The target was the HicA toxin of a toxin-antitoxin system from Nitrosomonas nitrosa.

Target sequence: MLQSWHHDTPEKYIDPLLVTEYSYTMNKADKLIEKLRNSPNGIGFTDFEAALARLGWKFDRQSGSHRLWISPKGARLPLQANGPKAKGYQVKQFLKIYDQEEKI

Starting minibinder sequence: QSIYADLAEDLDEEDYYDIREDAKDYRRELAEIAEGYSDEDADDYEWLLADYQELIELLPLAAKKIAKKKKKAQ

Backbone model:
Amino acid sequence: MLQSWHHDTPEKYIDPLLVTEYSYTMNKADKLIEKLRNSPNGIGFTDFEAALARLGWKFDRQSGSHRLWISPKGARLPLQANGPKAKGYQVKQFLKIYDQEEKI
Amino acid sequence: QSIYADLAEDLDEEDYYDIREDAKDYRRELAEIAEGYSDEDADDYEWLLADYQELIELLPLAAKKIAKKKKKAQ
């Protein structure tokens, strides 16, 4: 029933699929951040909120057109849900908070 | 230093117009709560007002930066 991996090396085995999946997840986040730095007007609103959720941000509440997101460290980011695109200045605000929180 | 001072350094004309339009939407939404249109409670009024006040502080900083950039570009 149990299948084992066969390896020729006597050293500690590291599962290639685990390394690849971990690297893919980090690379995807790094690529997203780089893309937003270069083109803050280039992301859809729904895609931007999905990106926040994947980065550990939490949707808190909405009133009217304004949706409040909270960063992993408690910073506030109000987004305006007004049209299909995220507003560039709100993406730039996100990047300032993100950069500040990564600089501990 | 507040995040808004750093943010103002990166804003362009499109950002300025988007911020101005968002400020108008904040004012309309705050008025709707104050007049009882909205199902939202008084806590929503307070947090929207606070976020609005921070946003409108950004406008003059953005405008100054954009005007300076236009002078150098010409």

All structures and binding effects described here were predicted by a model, and experiments might show something different.

## Candidate 1: Ile19 and Asp25

The binder received phenylalanine in place of Ile19 and glutamine in place of Asp25, both in its second helix. Predicted affinity was far lower than for the starting design. Phe19 still lay against the target's Tyr89, while Gln25 lost the aspartate's hydrogen bond to target Gln80. The binder's Ile3 also left target Lys96 and Ile97, suggesting that the first helix had shifted. The starting design was kept.

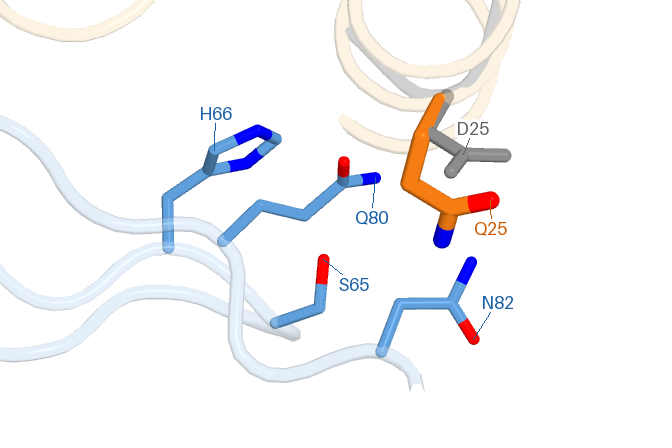
Glutamine (orange) in place of the binder's Asp25 (gray), with target residues Ser65, His66, Gln80 and Asn82 in blue. The close-ups each come from a single predicted structure, whose polar contacts are dashed; a bond that most other predictions lack is treated as absent in the text.

## Candidate 2: Asp6 and Asp22

Asparagine in place of Asp6 and arginine in place of Asp22 were predicted to destabilize the complex. Asn6, in the first helix, only grazed the target's Lys96. Arg22 kept hydrogen bonds to target His66 and Tyr89 and traded the one to Gln80 for bonds to the nearby backbone. Both mutations removed negative charge facing a basic surface, which may have outweighed the new bonds.

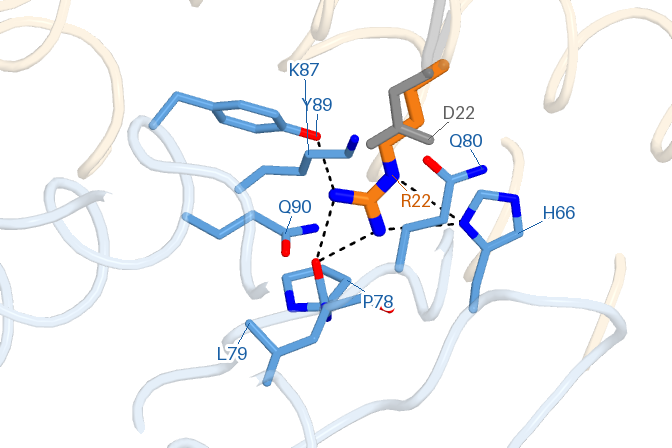
Arginine in place of the binder's Asp22, with target His66, Pro78, Leu79, Gln80 and Tyr89.

## Candidate 3: Tyr4 and Asp10

With phenylalanine in place of Tyr4 and asparagine in place of Asp10, predicted affinity was lower. Neither ring at binder position 4 engaged the target much. Asn10 preserved a backbone hydrogen bond to target Lys92 but, being neutral, could not keep the salt bridge to Lys96. That lost charge pair was the likelier cost.

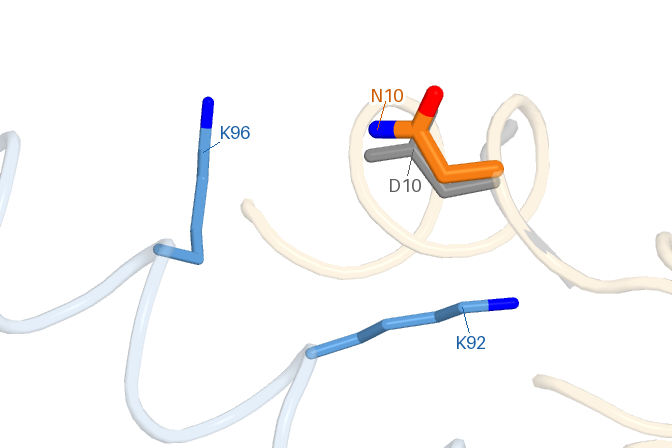
Asparagine in place of the binder's Asp10, beside target Lys92 and Lys96.

## Candidate 4: Asp44 and Asp51

Threonine in place of both Asp44 and Asp51 was predicted to be tolerated, with little net change. In the binder's loop, Thr44 loosened the contact with target Ser63. In the third helix, Thr51 stayed against target Pro78 and replaced a salt bridge to Arg76 with a hydrogen bond, so a neutral polar group seemed adequate there. The starting design remained the best design so far.

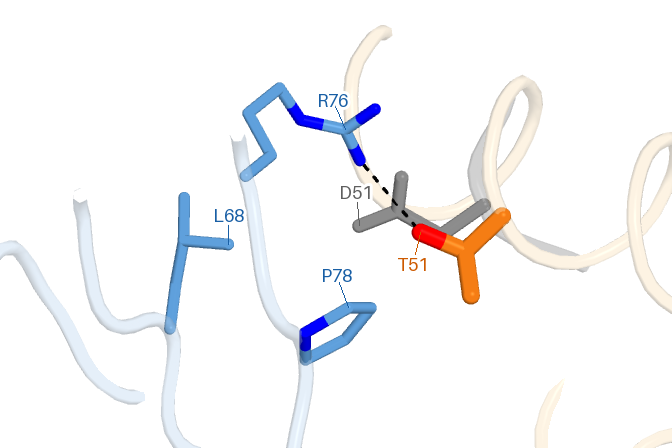
Threonine in place of the binder's Asp51, near target Leu68, Arg76 and Pro78.

## Candidate 5: Ile3 and Tyr4

Phenylalanine in place of both Ile3 and Tyr4 was predicted to be advantageous. Ile3 had rested on the target's Lys96 and Ile97, and the broader ring extended that contact to Gln93 and Gln100 along the same helix. Phe4 made no lasting contact, so better coverage at position 3 was the probable explanation, although the mutations were not separated. The binder's Asp22 also gained a salt bridge to target Lys87. This became the best design so far, and both phenylalanines were carried forward.

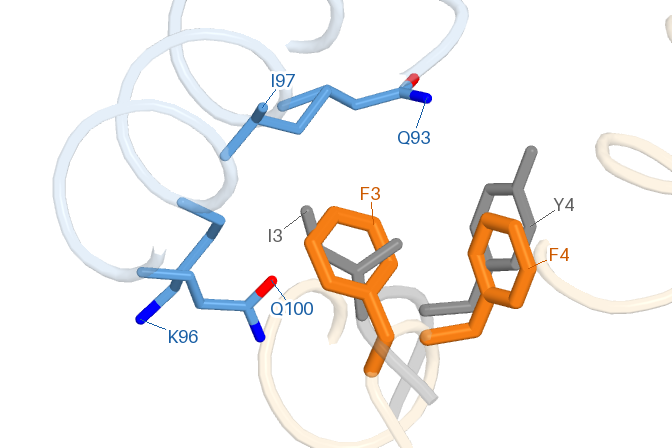
Phenylalanine in place of the binder's Ile3 and Tyr4, with target Gln93, Lys96, Ile97 and Gln100.

## Candidate 6: Asp6 and Asp18

Glycine in place of Asp6 and leucine in place of Asp18 lowered predicted affinity. Binder position 6 remained marginal to the interface, while Leu18, in the second helix, kept contact with target Tyr89 and also reached Lys87. The added contact may not have repaid the removal of acidic groups near target lysines, or the tendency of glycine to loosen a helix.

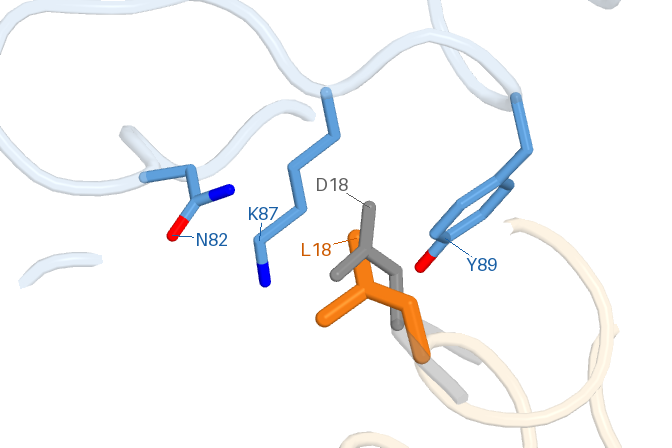
Leucine in place of the binder's Asp18, near target Asn82, Lys87 and Tyr89.

## Candidate 7: Phe3 and Asp25

This candidate had valine in place of Phe3 and leucine in place of Asp25, a pair predicted to be damaging. The small valine gave up the ring's hold on the target helix and merely brushed Gln100. Binder position 25 was peripheral both before and after, which pointed to the uncovered patch as the main loss.

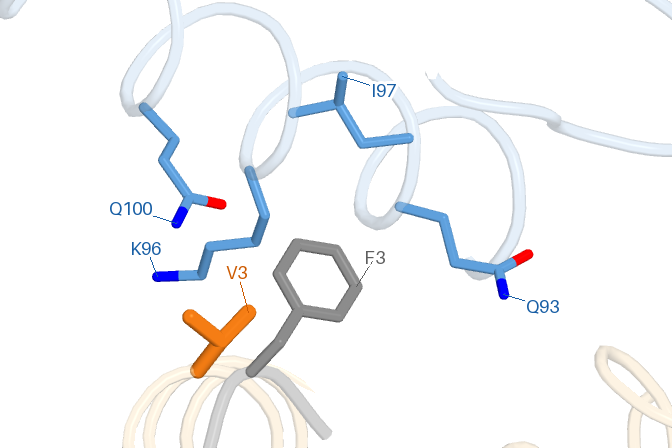
Valine in place of the binder's Phe3, facing target Gln93, Lys96, Ile97 and Gln100.

## Candidate 8: Phe3 and Trp47

Leucine in place of Phe3, together with glutamate in place of Trp47, was predicted to destabilize the complex. Leu3 reached only target Lys96 and Ile97. Trp47, in the third helix, had spread across the target's strands at Arg61, Gln62, Ser63, His66 and Leu68. Glu47 formed salt bridges to target Arg61 and Arg76, but abandoned that packing and approached the like charge of Asp60. Charge pairing apparently could not make up for the surface lost at the two sites.

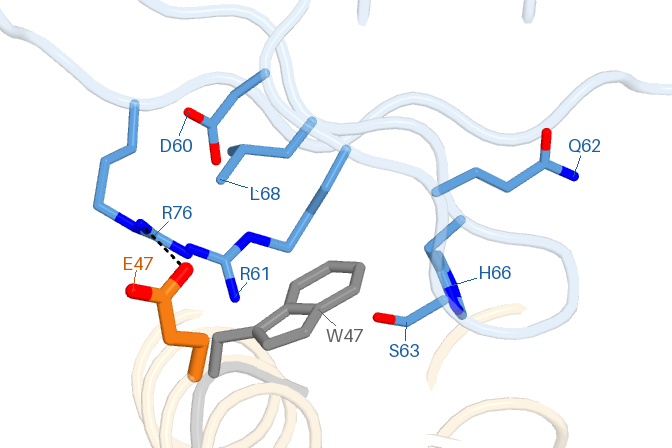
Glutamate in place of the binder's Trp47, among target Asp60, Arg61, His66, Leu68 and Arg76.

## Candidate 9: Glu29 and Ala50

Predicted affinity fell steeply with leucine in place of Glu29 and asparagine in place of Ala50. Glu29, in the second helix, had hydrogen-bonded to target His66, which a leucine side chain cannot do. Ala50 had hardly met the target, and neither new residue held a contact. The missing bond probably mattered, as may the loss of a salt bridge between binder Glu54 and target Arg76.

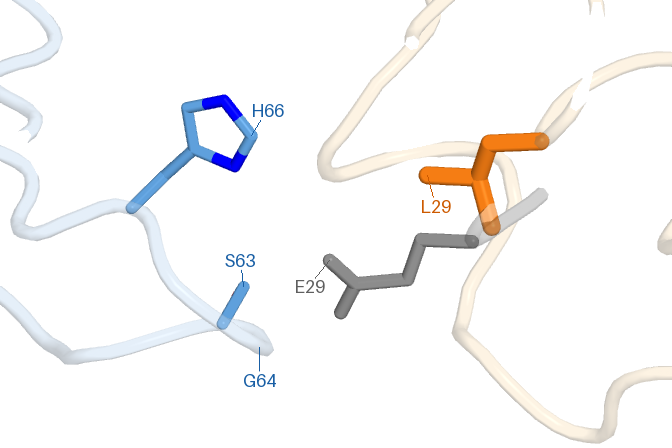
Leucine in place of the binder's Glu29, near target Ser63, Gly64 and His66.

## Candidate 10: Phe3 and Ile19

Leucine in place of Phe3 and tryptophan in place of Ile19 were predicted to be severely damaging. Trp19 still met the target's Tyr89, but the first helix repositioned: Leu3 moved to target Pro78, and the binder's Phe4 and Leu7 came against Tyr89. As in candidate 1, an aromatic residue at position 19 accompanied both a shifted helix and a large predicted loss, suggesting that it was too bulky.

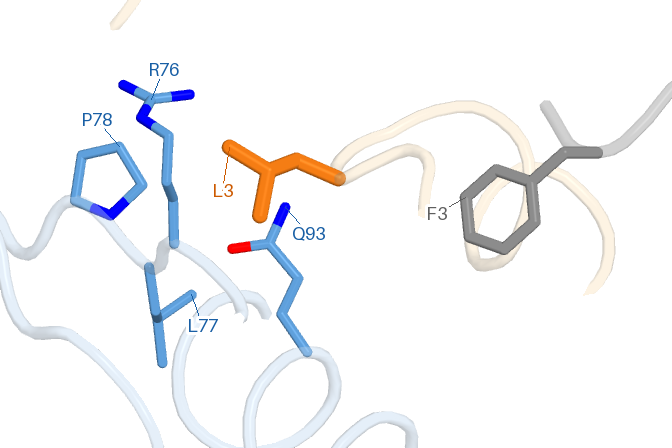
Leucine in place of the binder's Phe3, with the old binder laid onto the new pose, near target Arg76, Leu77, Pro78 and Gln93.

## Candidate 11: Asp22 and Glu29

Methionine in place of Asp22 and asparagine in place of Glu29 gave lower predicted affinity. Asn29 retained the hydrogen bond to target His66. Met22 rested on target Gln80, giving up the aspartate's salt bridge to Lys87 and hydrogen bond to Tyr89. Taken with the earlier arginine, this suggested that the site suited a short acidic side chain.

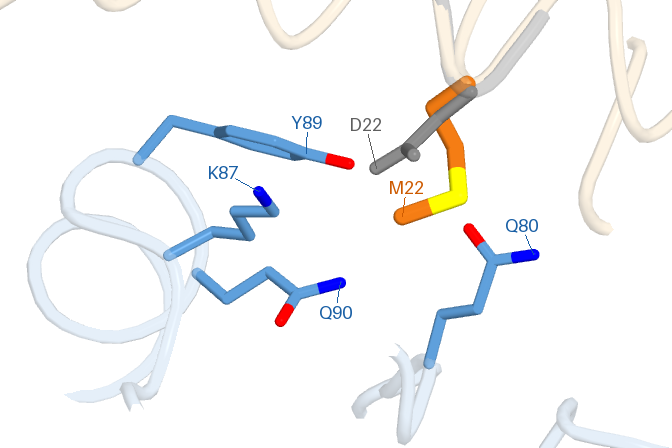
Methionine in place of the binder's Asp22, with target Gln80, Lys87, Tyr89 and Gln90.

## Candidate 12: Asp43 and Trp47

Proline in place of Asp43 and methionine in place of Trp47 were predicted to stabilize the complex. The flexible methionine kept most of the tryptophan's packing, against target Arg61, Ser63, His66 and Leu68. Pro43, like the aspartate, had little to do with the target directly, but may have stiffened the loop before the third helix. Next to it, binder Asp44 gained a salt bridge to target Arg61 and a backbone hydrogen bond to Ser63. Neither mutation could be credited alone, and both were carried forward in the new best design so far.

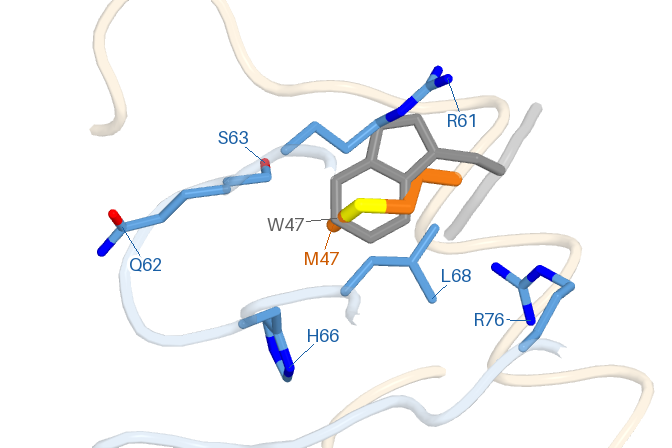
Methionine in place of the binder's Trp47, against target Arg61, Ser63, His66 and Leu68.

## Candidate 13: Asp12 and Met47

With alanine in place of Asp12 and leucine in place of Met47, the complex was predicted to be less stable. Ala12, in the binder's first loop, lost the salt bridge to target Lys92. Leu47 touched only target Arg61, perhaps because its shorter, branched side chain lacked the reach of methionine or tryptophan. Either loss could have explained the result.

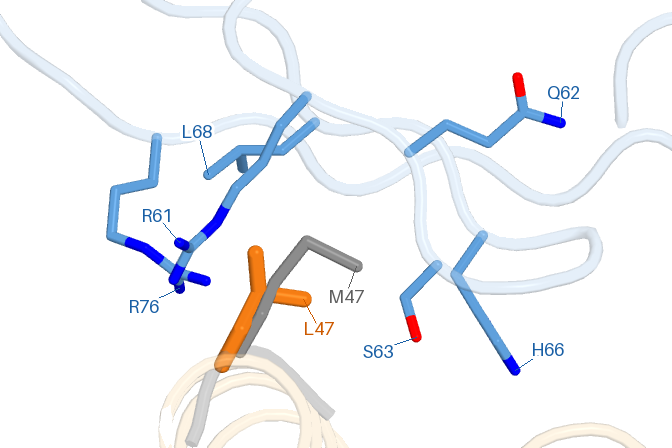
Leucine in place of the binder's Met47, near target Arg61, Ser63, His66 and Leu68.

## Candidate 14: Phe3 and Leu7

Glutamate in place of Phe3 and methionine in place of Leu7 were predicted to be damaging. Glu3 found no stable partner, even with target Lys96 nearby. Met7 left the leucine's contact with target Lys92 and reached Lys96 and Ile97, partly covering the vacated patch, but seemingly not well enough to replace the ring.

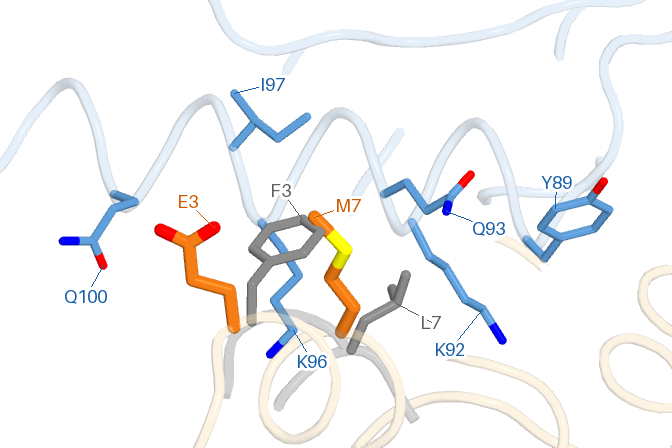
Glutamate in place of the binder's Phe3 and methionine in place of its Leu7, with target Lys92, Gln93, Lys96, Ile97 and Gln100.

## Candidate 15: Tyr26 and Glu29

Phenylalanine in place of both Tyr26 and Glu29 left predicted affinity much lower. Each original side chain had hydrogen-bonded to the target's His66. The new rings both lay against it, and Phe29 also reached target Ser63 and Gly64, but neither could form such a bond. Together with candidate 9, this suggested that the histidine needed polar partners as well as cover.

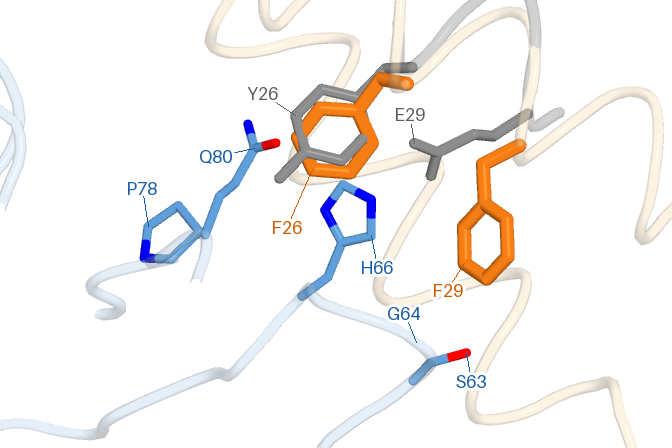
Phenylalanine in place of the binder's Tyr26 and Glu29, around target Ser63, Gly64 and His66.

## Candidate 16: Asp15 and Asp44

Phenylalanine in place of Asp15 and threonine in place of Asp44 were predicted to be highly damaging. The binder could not be placed reliably, so the new contacts were unknown. Asp15, in the second helix, had joined a hydrogen bond to the backbone of target Tyr89 with a salt bridge to Lys92, both impossible for a phenyl ring. Threonine at position 44 had been tolerated in candidate 4, making Asp15 the likelier loss, although Asp44 had since acquired its own bonds to target Arg61 and Ser63.

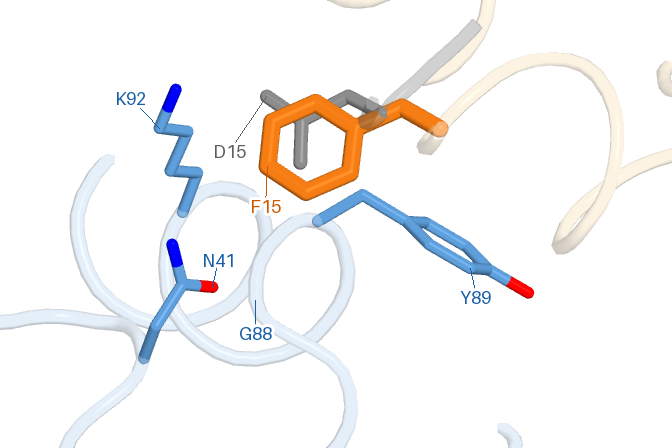
Phenylalanine in place of the binder's Asp15, with target Asn41, Gly88, Tyr89 and Lys92.

## Candidate 17: Ala50 and Asp51

Glutamate in place of Ala50 and asparagine in place of Asp51 left predicted affinity essentially unchanged. Asn51 stayed against target Pro78 and exchanged its salt bridge to Arg76 for a hydrogen bond, while Glu50 formed a new salt bridge to that arginine. The charge pair had in effect moved one position along the helix. These mutations were not carried forward.

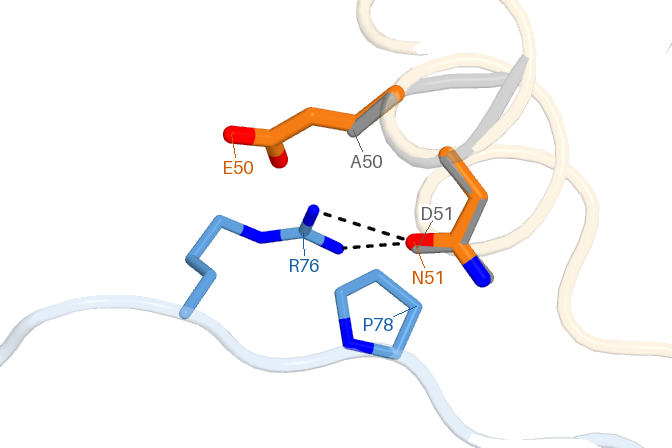
Glutamate in place of the binder's Ala50 and asparagine in place of its Asp51, beside target Arg76 and Pro78.

## What the predictions favored

Candidate 12 was the best design overall. It differed from the start by Phe3, Phe4, Pro43 and Met47, with higher predicted affinity and a confidently modelled interface.

Final sequence: QSFFADLAEDLDEEDYYDIREDAKDYRRELAEIAEGYSDEDAPDYEMLLADYQELIELLPLAAKKIAKKKKKAQ

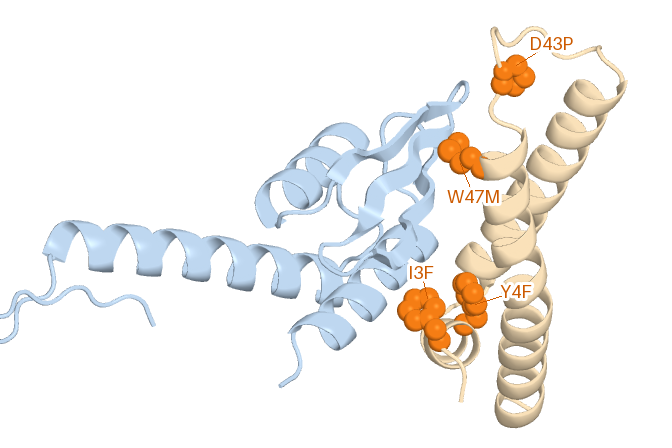
The whole final complex, with the target in pale blue, the binder in pale orange and the side chains that differ from the start as orange spheres.

Because mutations came in pairs, preferences at single positions remained inferences. The predictions favored broad nonpolar cover at two sites: phenylalanine at binder position 3, on the target helix around Lys96 and Ile97, and a long side chain at position 47, across the strands near His66 and Leu68. Methionine there, paired with proline at 43, did best.

They also favored acidic binder residues facing the target's lysines: Asp10 at Lys96, Asp12 and Asp15 at Lys92, and Asp22 at Lys87, with Asp15 and Asp22 also hydrogen-bonding to Tyr89. Target His66 was best served by the hydrogen-bonding side chains of binder Tyr26 and Glu29. Target Arg76 was more forgiving, accepting an acidic or neutral polar partner at binder position 51.

The changes to avoid, on these predictions, were smaller or charged residues at binder position 3, leucine or glutamate at 47, aromatic bulk in place of Ile19, and nonpolar replacements for the binder's polar contacts at positions 15, 22, 26 and 29.